The target was the RNA-binding protein KhpA from the Parcubacteria group.

Target sequence: MATEEQKFLEGLIKRLVNKPDKVKISRTVNEKGVLLTVKVDPEDVGILIGKQGRHIKEIRQLVRLIGLKNKAFVSVRLEQPVQP

Starting antibody Fv, with its heavy (HC) and light (LC) chains each numbered sequentially: VH: QVQLVQSGAEVKKPGSSVKVSCKASGGDANLNEAGWVRQAPGQGLEWVGSVSHSLDETNYARKFQGRVTITADKSSNIAYMELTSLRFEDTAVYYCARLRLVVEVGPHRKVYFTMEVWGQGTTVTVSS VL: QSALTQPPSASGSPGQSVTISCTGTYNDDGQLDYVSWYQQHAGKVPKLMIFENSKRPSGVPDRFSGSKSGNTASLTVSGLQAEDEADYYCSSTDTSTHRIVFGGGTKLTVL

Folding the sequences together gives this model.
Amino acid sequence: MATEEQKFLEGLIKRLVNKPDKVKISRTVNEKGVLLTVKVDPEDVGILIGKQGRHIKEIRQLVRLIGLKNKAFVSVRLEQPVQP
Amino acid sequence: QVQLVQSGAEVKKPGSSVKVSCKASGGDANLNEAGWVRQAPGQGLEWVGSVSHSLDETNYARKFQGRVTITADKSSNIAYMELTSLRFEDTAVYYCARLRLVVEVGPHRKVYFTMEVWGQGTTVTVSS
Amino acid sequence: QSALTQPPSASGSPGQSVTISCTGTYNDDGQLDYVSWYQQHAGKVPKLMIFENSKRPSGVPDRFSGSKSGNTASLTVSGLQAEDEADYYCSSTDTSTHRIVFGGGTKLTVL
């Protein structure tokens, strides 16, 4: 399950962004469910959010459908890099 | 390392306008998210507003609505804050900051900002 | 968050621990989360010390720690040193407006 949702999200994100080599996805599990964290080049963050947050909401809904097949509650986190 | 360098001090008369610039340079010098914070003499930090290219949003503190315009030029990595109809109480140091954005989508979408890098500040003095 | 409340001052002796609180007010119908803390020495620019409630940027000593419980965030400075004397501000994002809010600041004095 963890690899299926994460693999889907990674494949989708890599096809949407301008710099697919910068895409990194990590997975954490807590009391609220599964959190998939997406790290991309800063120039690609806006592409994934979309106007009014529409794109990131749609992306999460697709990932949630895969999670529902395995009864996982899935959230998606998109973050800009932490500066060193 | 990223650095933010702001334009020099300004002395302005009441009723006039000021436009402060903020340029990012070095390292990963993007200004996809930029914010402005001011500090009057002897006072605390006060949010002025922000622009986010990633969110396609401009956001101003309520007290500045209608008097402030914040923009950022991604190609040059320069942000601007223009404050109009200046008053004596607008005398302050104005800081620009690069914001780090986090968006988390579960049942609801949540947005968080952190001021990760600060400019050196620009003193604006409103004096007759 | 429409307002964040901090004590106006705090103090401690070298080597002690001091905790500074940051509480969301009842005028803020959002939950306090993703709190940042900023240090400002007199006449200097602010510096990020803690983000996302408890994370430290690179270069910030581990004697600075952050936590959150309910609607109150805390910054703890352990092993207090003279250079820790500064103003400390908490900040959060208002979930309804996406506006950033600062606390009023706490002047930390090292005795």
């Amino acid at each position: 399950m963890a690899t299926e949702e994460q693999k889907f999200l990674e494949g989708l994100i890599k096809r949407l962004v301008n710099k697919p080599d910068k895409v990194k996805i990590s997975r954490t599990v807590n009391e609220k469910g599964v959190l998939l964290t997406v790290k991309v080049d800063p120039e690609d963050v806006g592409i994934l959010i979309g106007k009014q947050g529409r794109h990131i909401k749609e992306i999460r809904q697709l990932v949630r459908l895969i999670g529902l097949k395995n009864k996982a509650f899935v959230s998606v986190r998109l973050e800009q890099p932490v500066q060193p | 390392q990223v650095q933010l360098v702001q334009s020099g001090a300004e002395v302005k008369k009441p009723g006039s306008s000021v436009k402060v610039s903020c340029k990012a340079s070095g390292g990963d010098a993007n200004l996809n998210e930029a914010g402005w914070v001011r500090q009057a003499p002897g006072q605390g930090l006060e949010w002025v507003g922000s622009v986010s290219h990633s969110l396609d949003e401009t956001n101003y503190a309520r007290k500045f609505q209608g008097r402030v315009t914040i923009t950022a030029d991604k190609s040059s990595n320069i942000a601007y804050m223009e404050l109009t109809s200046l008053r004596f109480e607008d005398t302050a140091v104005y800081y620009c900051a690069r914001l780090r954005l986090v968006v988390e989508v579960g049942p609801h979408r949540k947005v968080y900002f952190t001021m990760e890098v600060w400019g050196q500040g620009t003193t604006v003095t409103v004096s007759s | 968050q429409s307002a964040l409340t901090q004590p106006p001052s705090a103090s401690g002796s070298p080597g002690q621990s001091v905790t500074i609180s940051c509480t969301g007010t009842y005028n803020d119908d959002g939950q306090l989360d993703y709190v940042s803390w900023y240090q400002q020495h007199a006449g200097k620019v602010p510096k990020l010390m803690i983000f996302e409630n408890s994370k430290r940027p690179s270069g910030v000593p581990d004697r600075f720690s952050g936590s959150k419980s309910g609607n109150t965030a805390s910054l703890t400075v352990s092993g207090l040193q003279a250079e820790d004397e500064a103003d400390y501000y908490c900040s959060s994002t208002d979930t309804s407006t996406h506006r950033i809010v600062f606390g009023g600041g706490t002047k930390l004095t090292v005795l």

All structures and effects described here were predicted by computation, and no binding was measured.

The first candidate combined HC D28->T, at a CDR-H1 residue that grazed target P42, with HC E104->P, at a CDR-H3 residue that packed against target L35. It was predicted to bind much more weakly than the starting sequence, which remained the working design. No reliable pose emerged. Proline may have disrupted a stretch of CDR-H3 whose backbone paired with a target strand, although the two substitutions were not separated.

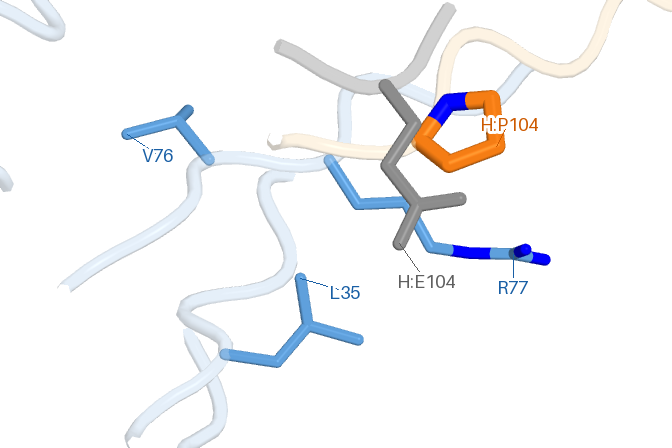
HC E104->P is overlaid on the earlier pose near target L35, V76 and R77, with the old side chain gray, the new one orange and the target blue. The close-ups each come from a single predicted structure, whose polar contacts are dashed; the text counts only contacts that most of the models share.

HC R109->A shortened a CDR-H3 side chain that lay against target G53. The modelled interaction got weaker. Alanine only brushed target K57, which HC V105 now also contacted. A glycine leaves an open patch of surface, and a methyl group was probably too short to cover it.

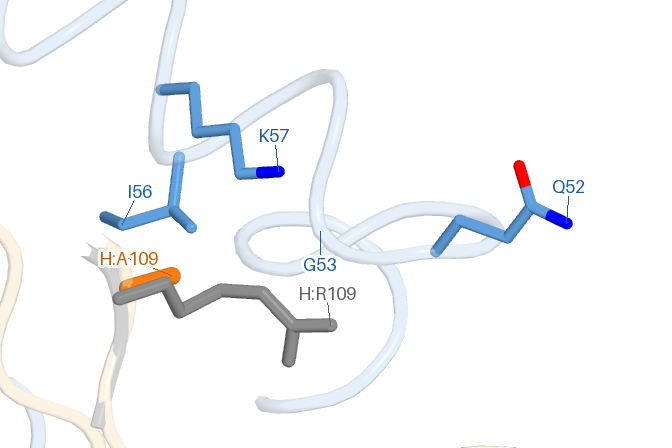
HC R109->A is shown with target Q52, G53, I56 and K57.

HC R100->Y replaced a CDR-H3 arginine that formed a salt bridge with target E79, hydrogen-bonded to the Q80 backbone and packed on V82, while lying near the like charge of R77. Predicted binding was essentially unchanged, and the arginine stayed. Tyrosine hydrogen-bonded to target E79 and packed on Q80, while LC F51 lost target V82. Relief from charge repulsion may have offset the lost salt bridge.

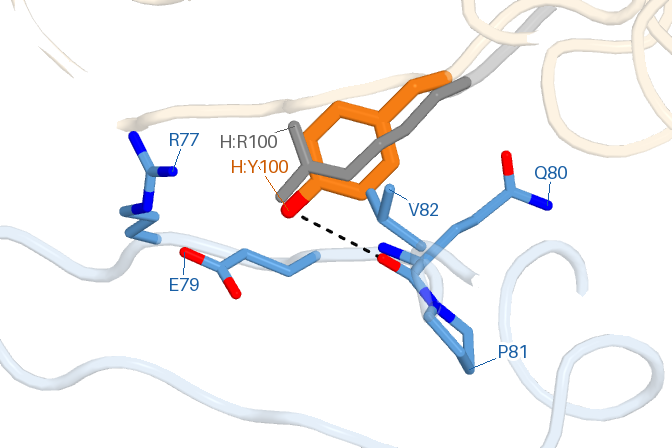
HC R100->Y is shown with target R77, E79, Q80 and V82.

HC L55->F, at a CDR-H2 contact with target I49, was paired with HC E104->L, at the contact with L35. This candidate was predicted to bind far more weakly. Phenylalanine still reached target I49 and leucine packed on R77, but packing at Q80, V45 and G53 was lost elsewhere. The larger ring may have displaced its neighbors, or the acid may have been missed beside R77.

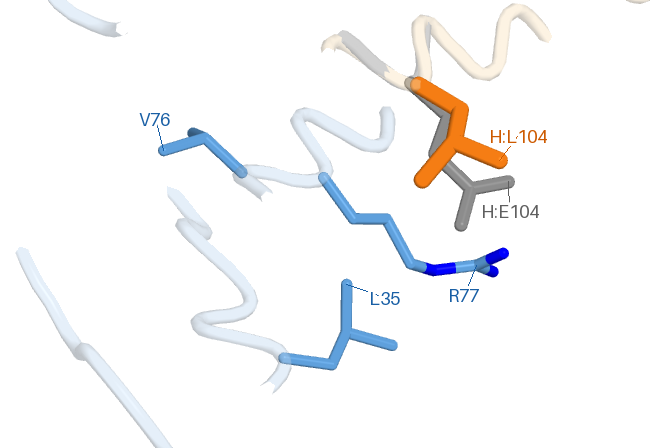
HC E104->L is shown with target L35, V76 and R77.

HC E104->R came with HC E116->D and LC S58->D. The original residues had, respectively, packed on target L35, skimmed P81 and Q83, and skimmed P84. The modelled interaction became much weaker. Arginine kept the L35 contact and HC D116 hydrogen-bonded to the target Q83 backbone, but LC D58 made no lasting contact. A positive charge placed near target R77 was one plausible cause.

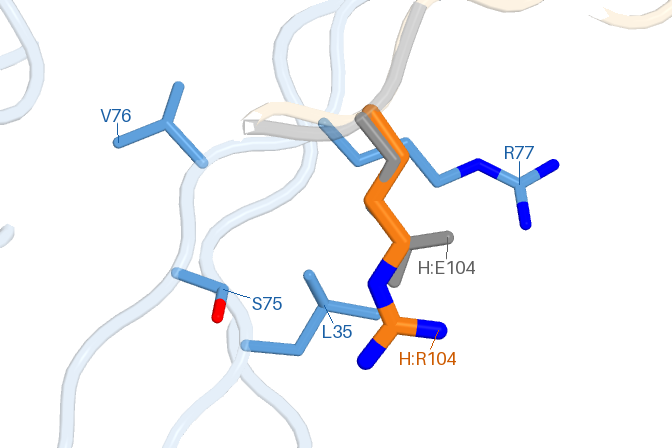
HC E104->R is shown with target L35, S75, V76 and R77.

Another candidate carried HC S54->R, L101->N and V102->I. The serine had packed on target V45, the leucine had packed and hydrogen-bonded at Q80, and the valine had rested on R77 and E79. Much weaker binding was predicted. The complex had no dependable pose, so any explanation was tentative, but arginine may have been too bulky for the serine's site.

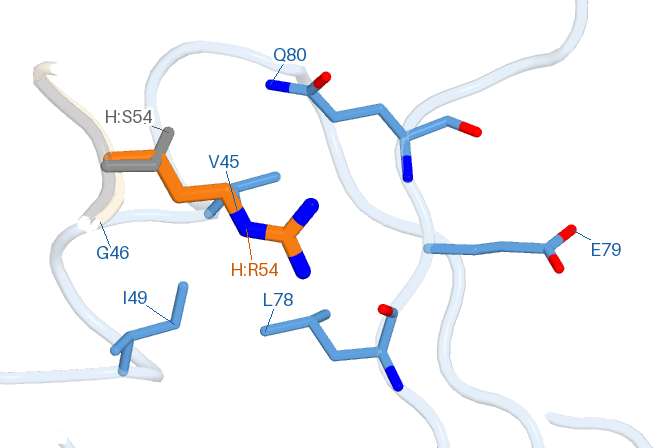
HC S54->R is overlaid on the earlier pose near target V45, G46, I49 and Q80.

HC V103->Q, G106->E and E116->L were made together in CDR-H3. The valine had packed on target I49 and paired with the L78 backbone, the glycine backbone had hydrogen-bonded to R60, and the glutamate had grazed P81 and Q83. The modelled interaction weakened sharply. Glutamine preserved the valine's contacts and leucine reached target V82, but the bond to R60 disappeared. The loop may have needed glycine's flexibility, and a polar amide may have suited I49 poorly.

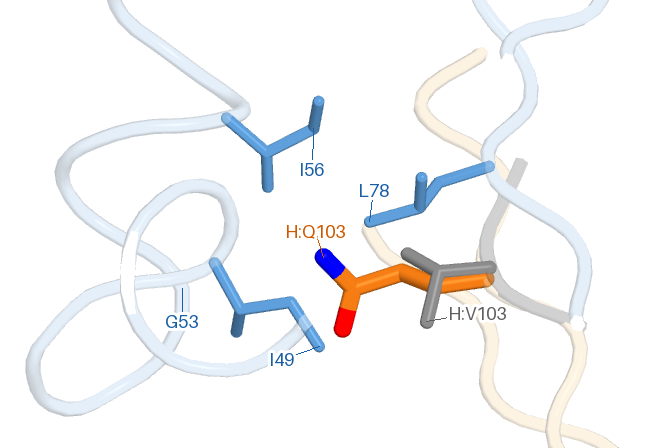
HC V103->Q is shown with target I49, G53, I56 and L78.

HC E116->Q, on its own, removed the charge from the residue at the edge of target P81 and Q83. The candidate was predicted to bind more tightly and became the working design. Glutamine packed on target V82 and Q83, and HC R100 added packing on Q80. A neutral amide of the same length probably settled more easily against this uncharged stretch.

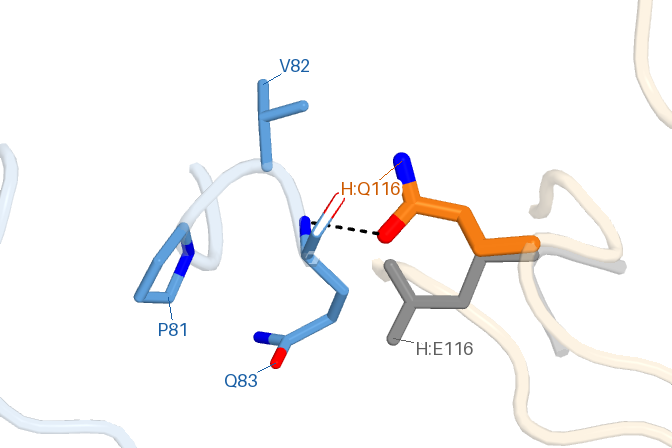
HC E116->Q is shown with target P81, V82 and Q83.

In CDR-H1, HC N30->H and N32->L replaced asparagines that made only glancing contact, the first with target P42 and the second with P42, E43 and Q80. The modelled interaction got stronger, and both substitutions entered the working design. Histidine packed on target P42, and leucine on P42 and E43. A ring and a hydrocarbon side chain likely covered the exposed proline better than small amides had, though their separate contributions were unknown.

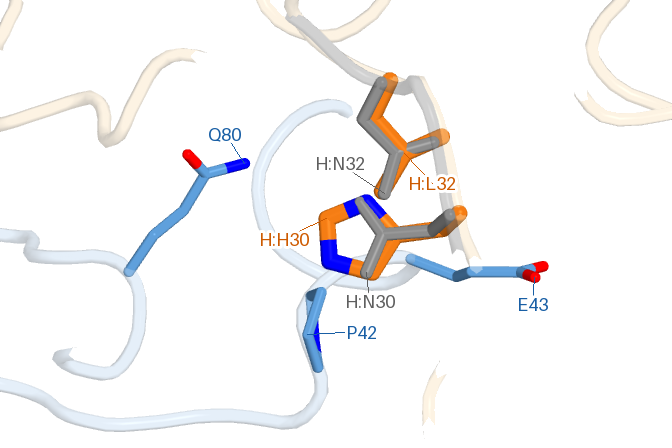
HC N32->L and N30->H are shown with target P42, E43 and Q80.

HC R100->Q, at the salt bridge with target E79, accompanied HC V105->I, where valine packed on I56, K57 and R60 and paired with the V76 backbone. Binding was predicted to be far weaker. Glutamine held target Q80 and V82 but lost E79. Isoleucine lost target K57, and neighboring residues let go of L35 and G53, suggesting that the extra bulk may have nudged the loop.

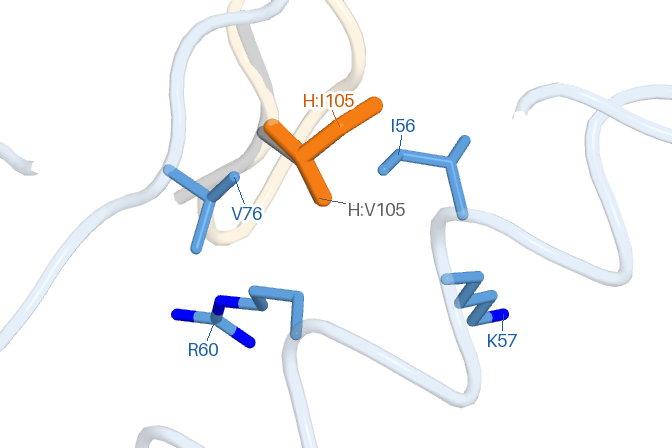
HC V105->I is shown with target I56, K57, R60 and V76.

HC H30->L, E33->H and Q116->S changed, in turn, a contact with target P42, a residue that packed and hydrogen-bonded at Q80, and one that engaged P81 and Q83. The modelled interaction was much weaker. Leucine moved to target E43, histidine kept only the hydrogen bond to Q80, and serine made no stable contact. Serine was probably too short, although all three sites had changed their contacts.

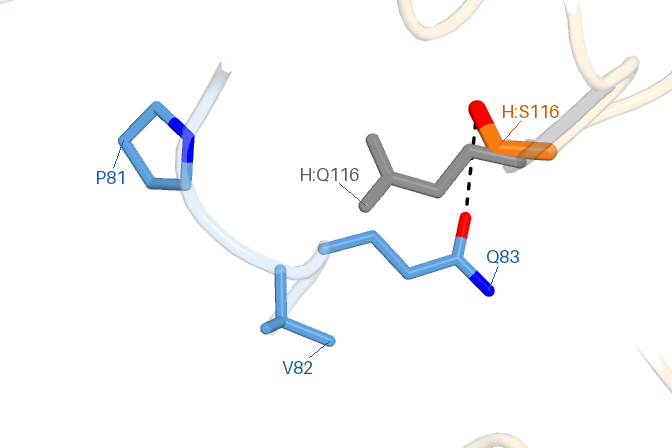
HC Q116->S is shown with target P81, V82 and Q83.

HC R100->Y returned at the contact with target E79, Q80 and V82, now alongside LC K55->F, which replaced a CDR-L2 lysine near the like charge of target R77. The candidate was predicted to bind much more weakly. Tyrosine again hydrogen-bonded to E79, but phenylalanine found no steady partner and the pose shifted. Because tyrosine alone had been tolerated earlier, suspicion fell on LC F55 or the combination, though the working design had also changed since then.

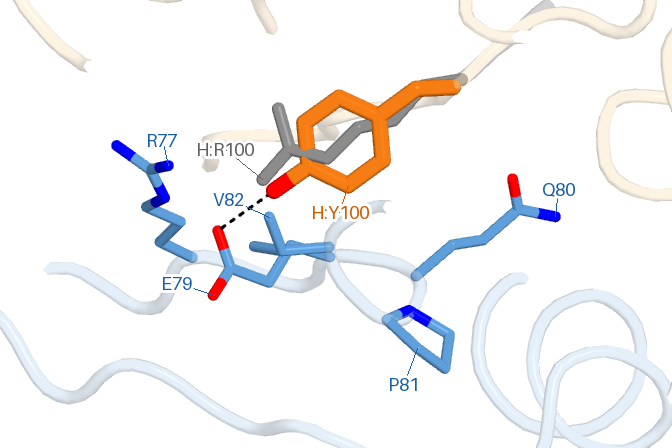
HC R100->Y is shown with target R77, E79, Q80, P81 and V82.

HC V102->F enlarged the residue lying on target R77 and E79, while LC S58->N replaced a serine that packed on P84. A large weakening of the modelled interaction followed. Phenylalanine kept both contacts and HC E104 gained a salt bridge to target R77, but the asparagine lost P84, LC Y34 its hydrogen bond to R77 and LC F51 its packing on V82. The ring may have crowded the light chain away.

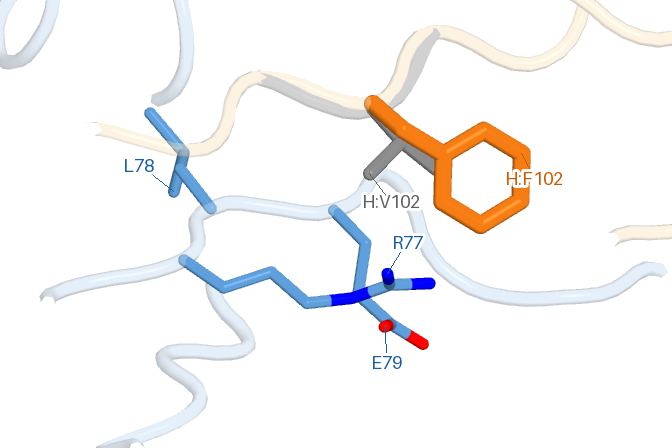
HC V102->F is shown with target R77, L78 and E79.

HC L32->T, L101->I and V103->W altered the packing on target P42 and E43, the contact with Q80, and the residue paired with the L78 backbone. Far weaker binding was predicted. Threonine lost P42 and E43, while isoleucine preserved the Q80 contacts. Tryptophan reached target I49, G53 and I56, but HC G106 lost R60 and HC R109 lost G53. The indole may have gained its contacts by displacing the loop tip.

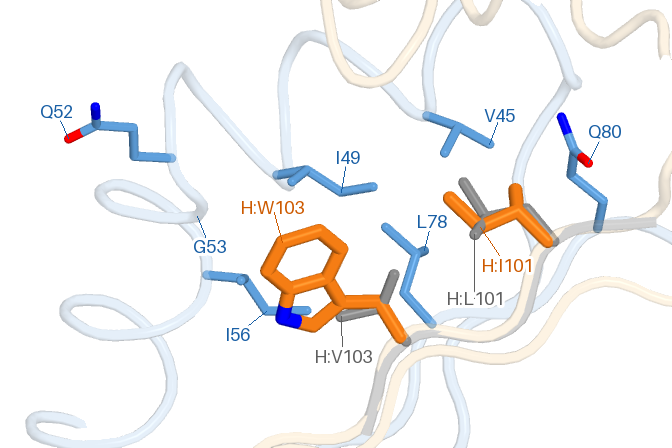
HC L101->I and V103->W are shown with target I49, G53, I56, L78 and Q80.

HC R100->N and G106->E replaced the salt-bridge partner of target E79 and the glycine bonded to R60. The modelled interaction got far weaker. Asparagine retained only target V82, probably being too short to reach E79. Glutamate packed on target F73 and S75, and the backbone bond to R60 vanished, as it had before with this substitution.

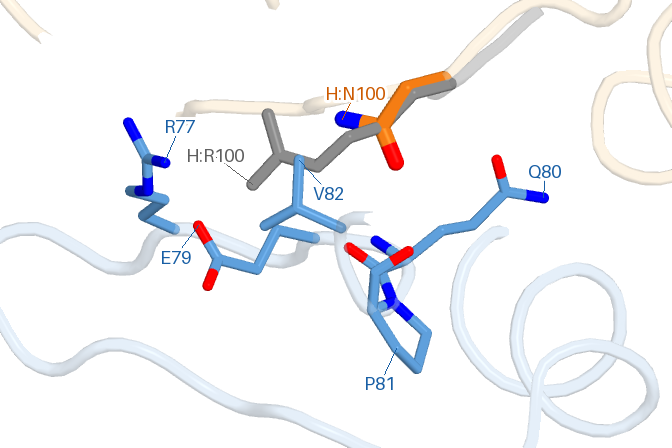
HC R100->N is shown with target R77, E79, Q80 and V82.

HC R109->M, at the contact with target G53, was joined by HC Y112->F and LC P57->L, where neither original residue had touched the target consistently. This candidate was predicted to bind more tightly, and all three substitutions passed into the working design. Methionine packed on target G53 and K57, phenylalanine made no steady contact, and leucine grazed V82 and Q83. HC E104 exchanged target L35 for a salt bridge with R77. Methionine plausibly supplied the reach that alanine lacked without a positive charge beside K57, but its effect was not isolated.

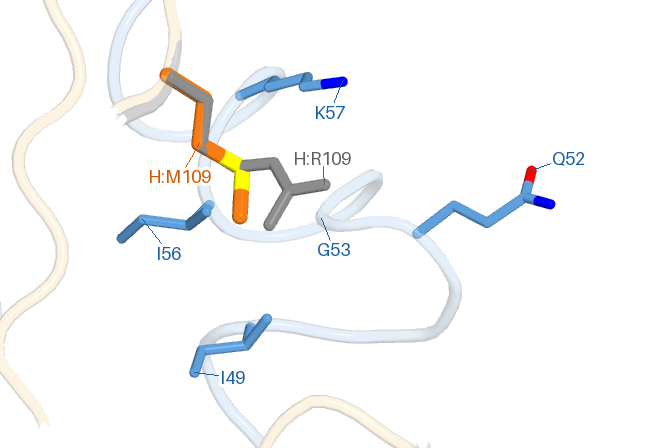
HC R109->M is shown with target I49, G53, I56 and K57.

HC S54->H, HC E104->W and LC L57->H replaced, respectively, a serine lightly touching the target surface around V45, the salt-bridge partner of R77, and a leucine skimming V82 and Q83. The modelled interaction weakened greatly. HC H54 packed on target V45 and G46 and hydrogen-bonded to Q80, while LC H57 remained peripheral. Tryptophan lay on target S75 with the salt bridge gone, and CDR-H1 lost its packing on P42 and E43. Those losses probably outweighed the new contacts.

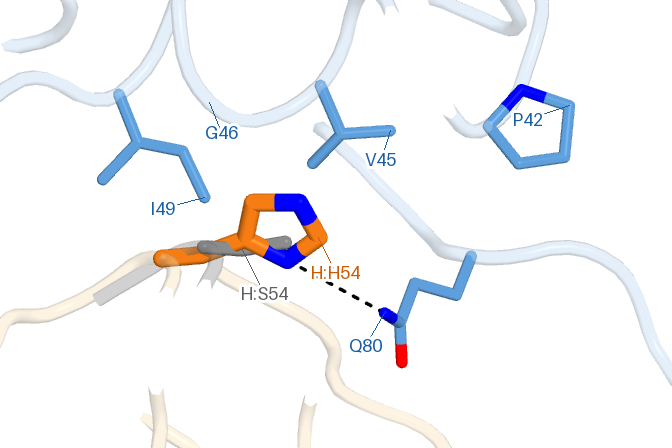
HC S54->H is shown with target P42, V45, G46, I49 and Q80.

The best design overall carried HC N30->H, N32->L, R109->M, Y112->F and E116->Q together with LC P57->L. It was predicted to bind much more tightly than the starting antibody, with a confidently modelled interface.

Final sequence: VH: QVQLVQSGAEVKKPGSSVKVSCKASGGDAHLLEAGWVRQAPGQGLEWVGSVSHSLDETNYARKFQGRVTITADKSSNIAYMELTSLRFEDTAVYYCARLRLVVEVGPHMKVFFTMQVWGQGTTVTVSS VL: QSALTQPPSASGSPGQSVTISCTGTYNDDGQLDYVSWYQQHAGKVPKLMIFENSKRLSGVPDRFSGSKSGNTASLTVSGLQAEDEADYYCSSTDTSTHRIVFGGGTKLTVL

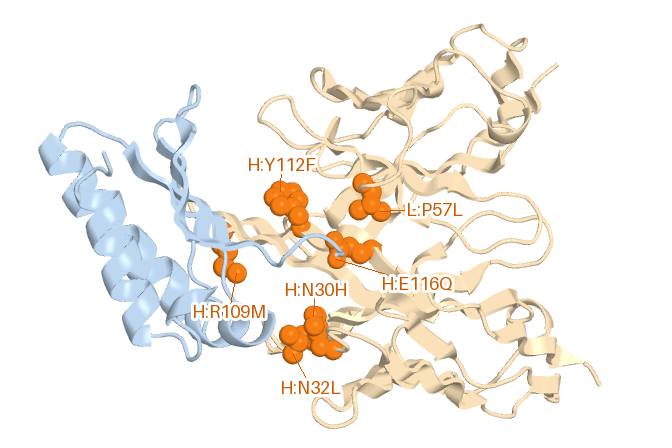
The final complex is shown with the target pale blue, the binder pale orange and the substituted side chains as orange spheres.

The predictions favored a CDR-H3 that ran along the target's strand and adjoining loop, with the backbones of HC L101, V103 and V105 hydrogen-bonded to target Q80, L78 and V76. Compact valines at HC 102, 103 and 105 suited this stretch, as did HC G106 beside target R60. Target R77 was met by the acids HC E104 and LC E52 and by LC Y34. Target E79 called for a partner at HC 100 able to reach and bond to it, either arginine or, in the starting background, tyrosine.

Around that core, the models preferred histidine and leucine at HC 30 and 32 over target P42, a long neutral side chain at HC 109 over G53 and K57, and glutamine at HC 116 against V82 and Q83. They disfavored shortening HC 109 and, on evidence from combined substitutions only, replacing HC E104 or G106, enlarging HC S54 or the loop's valines, and shortening HC 100 or 116.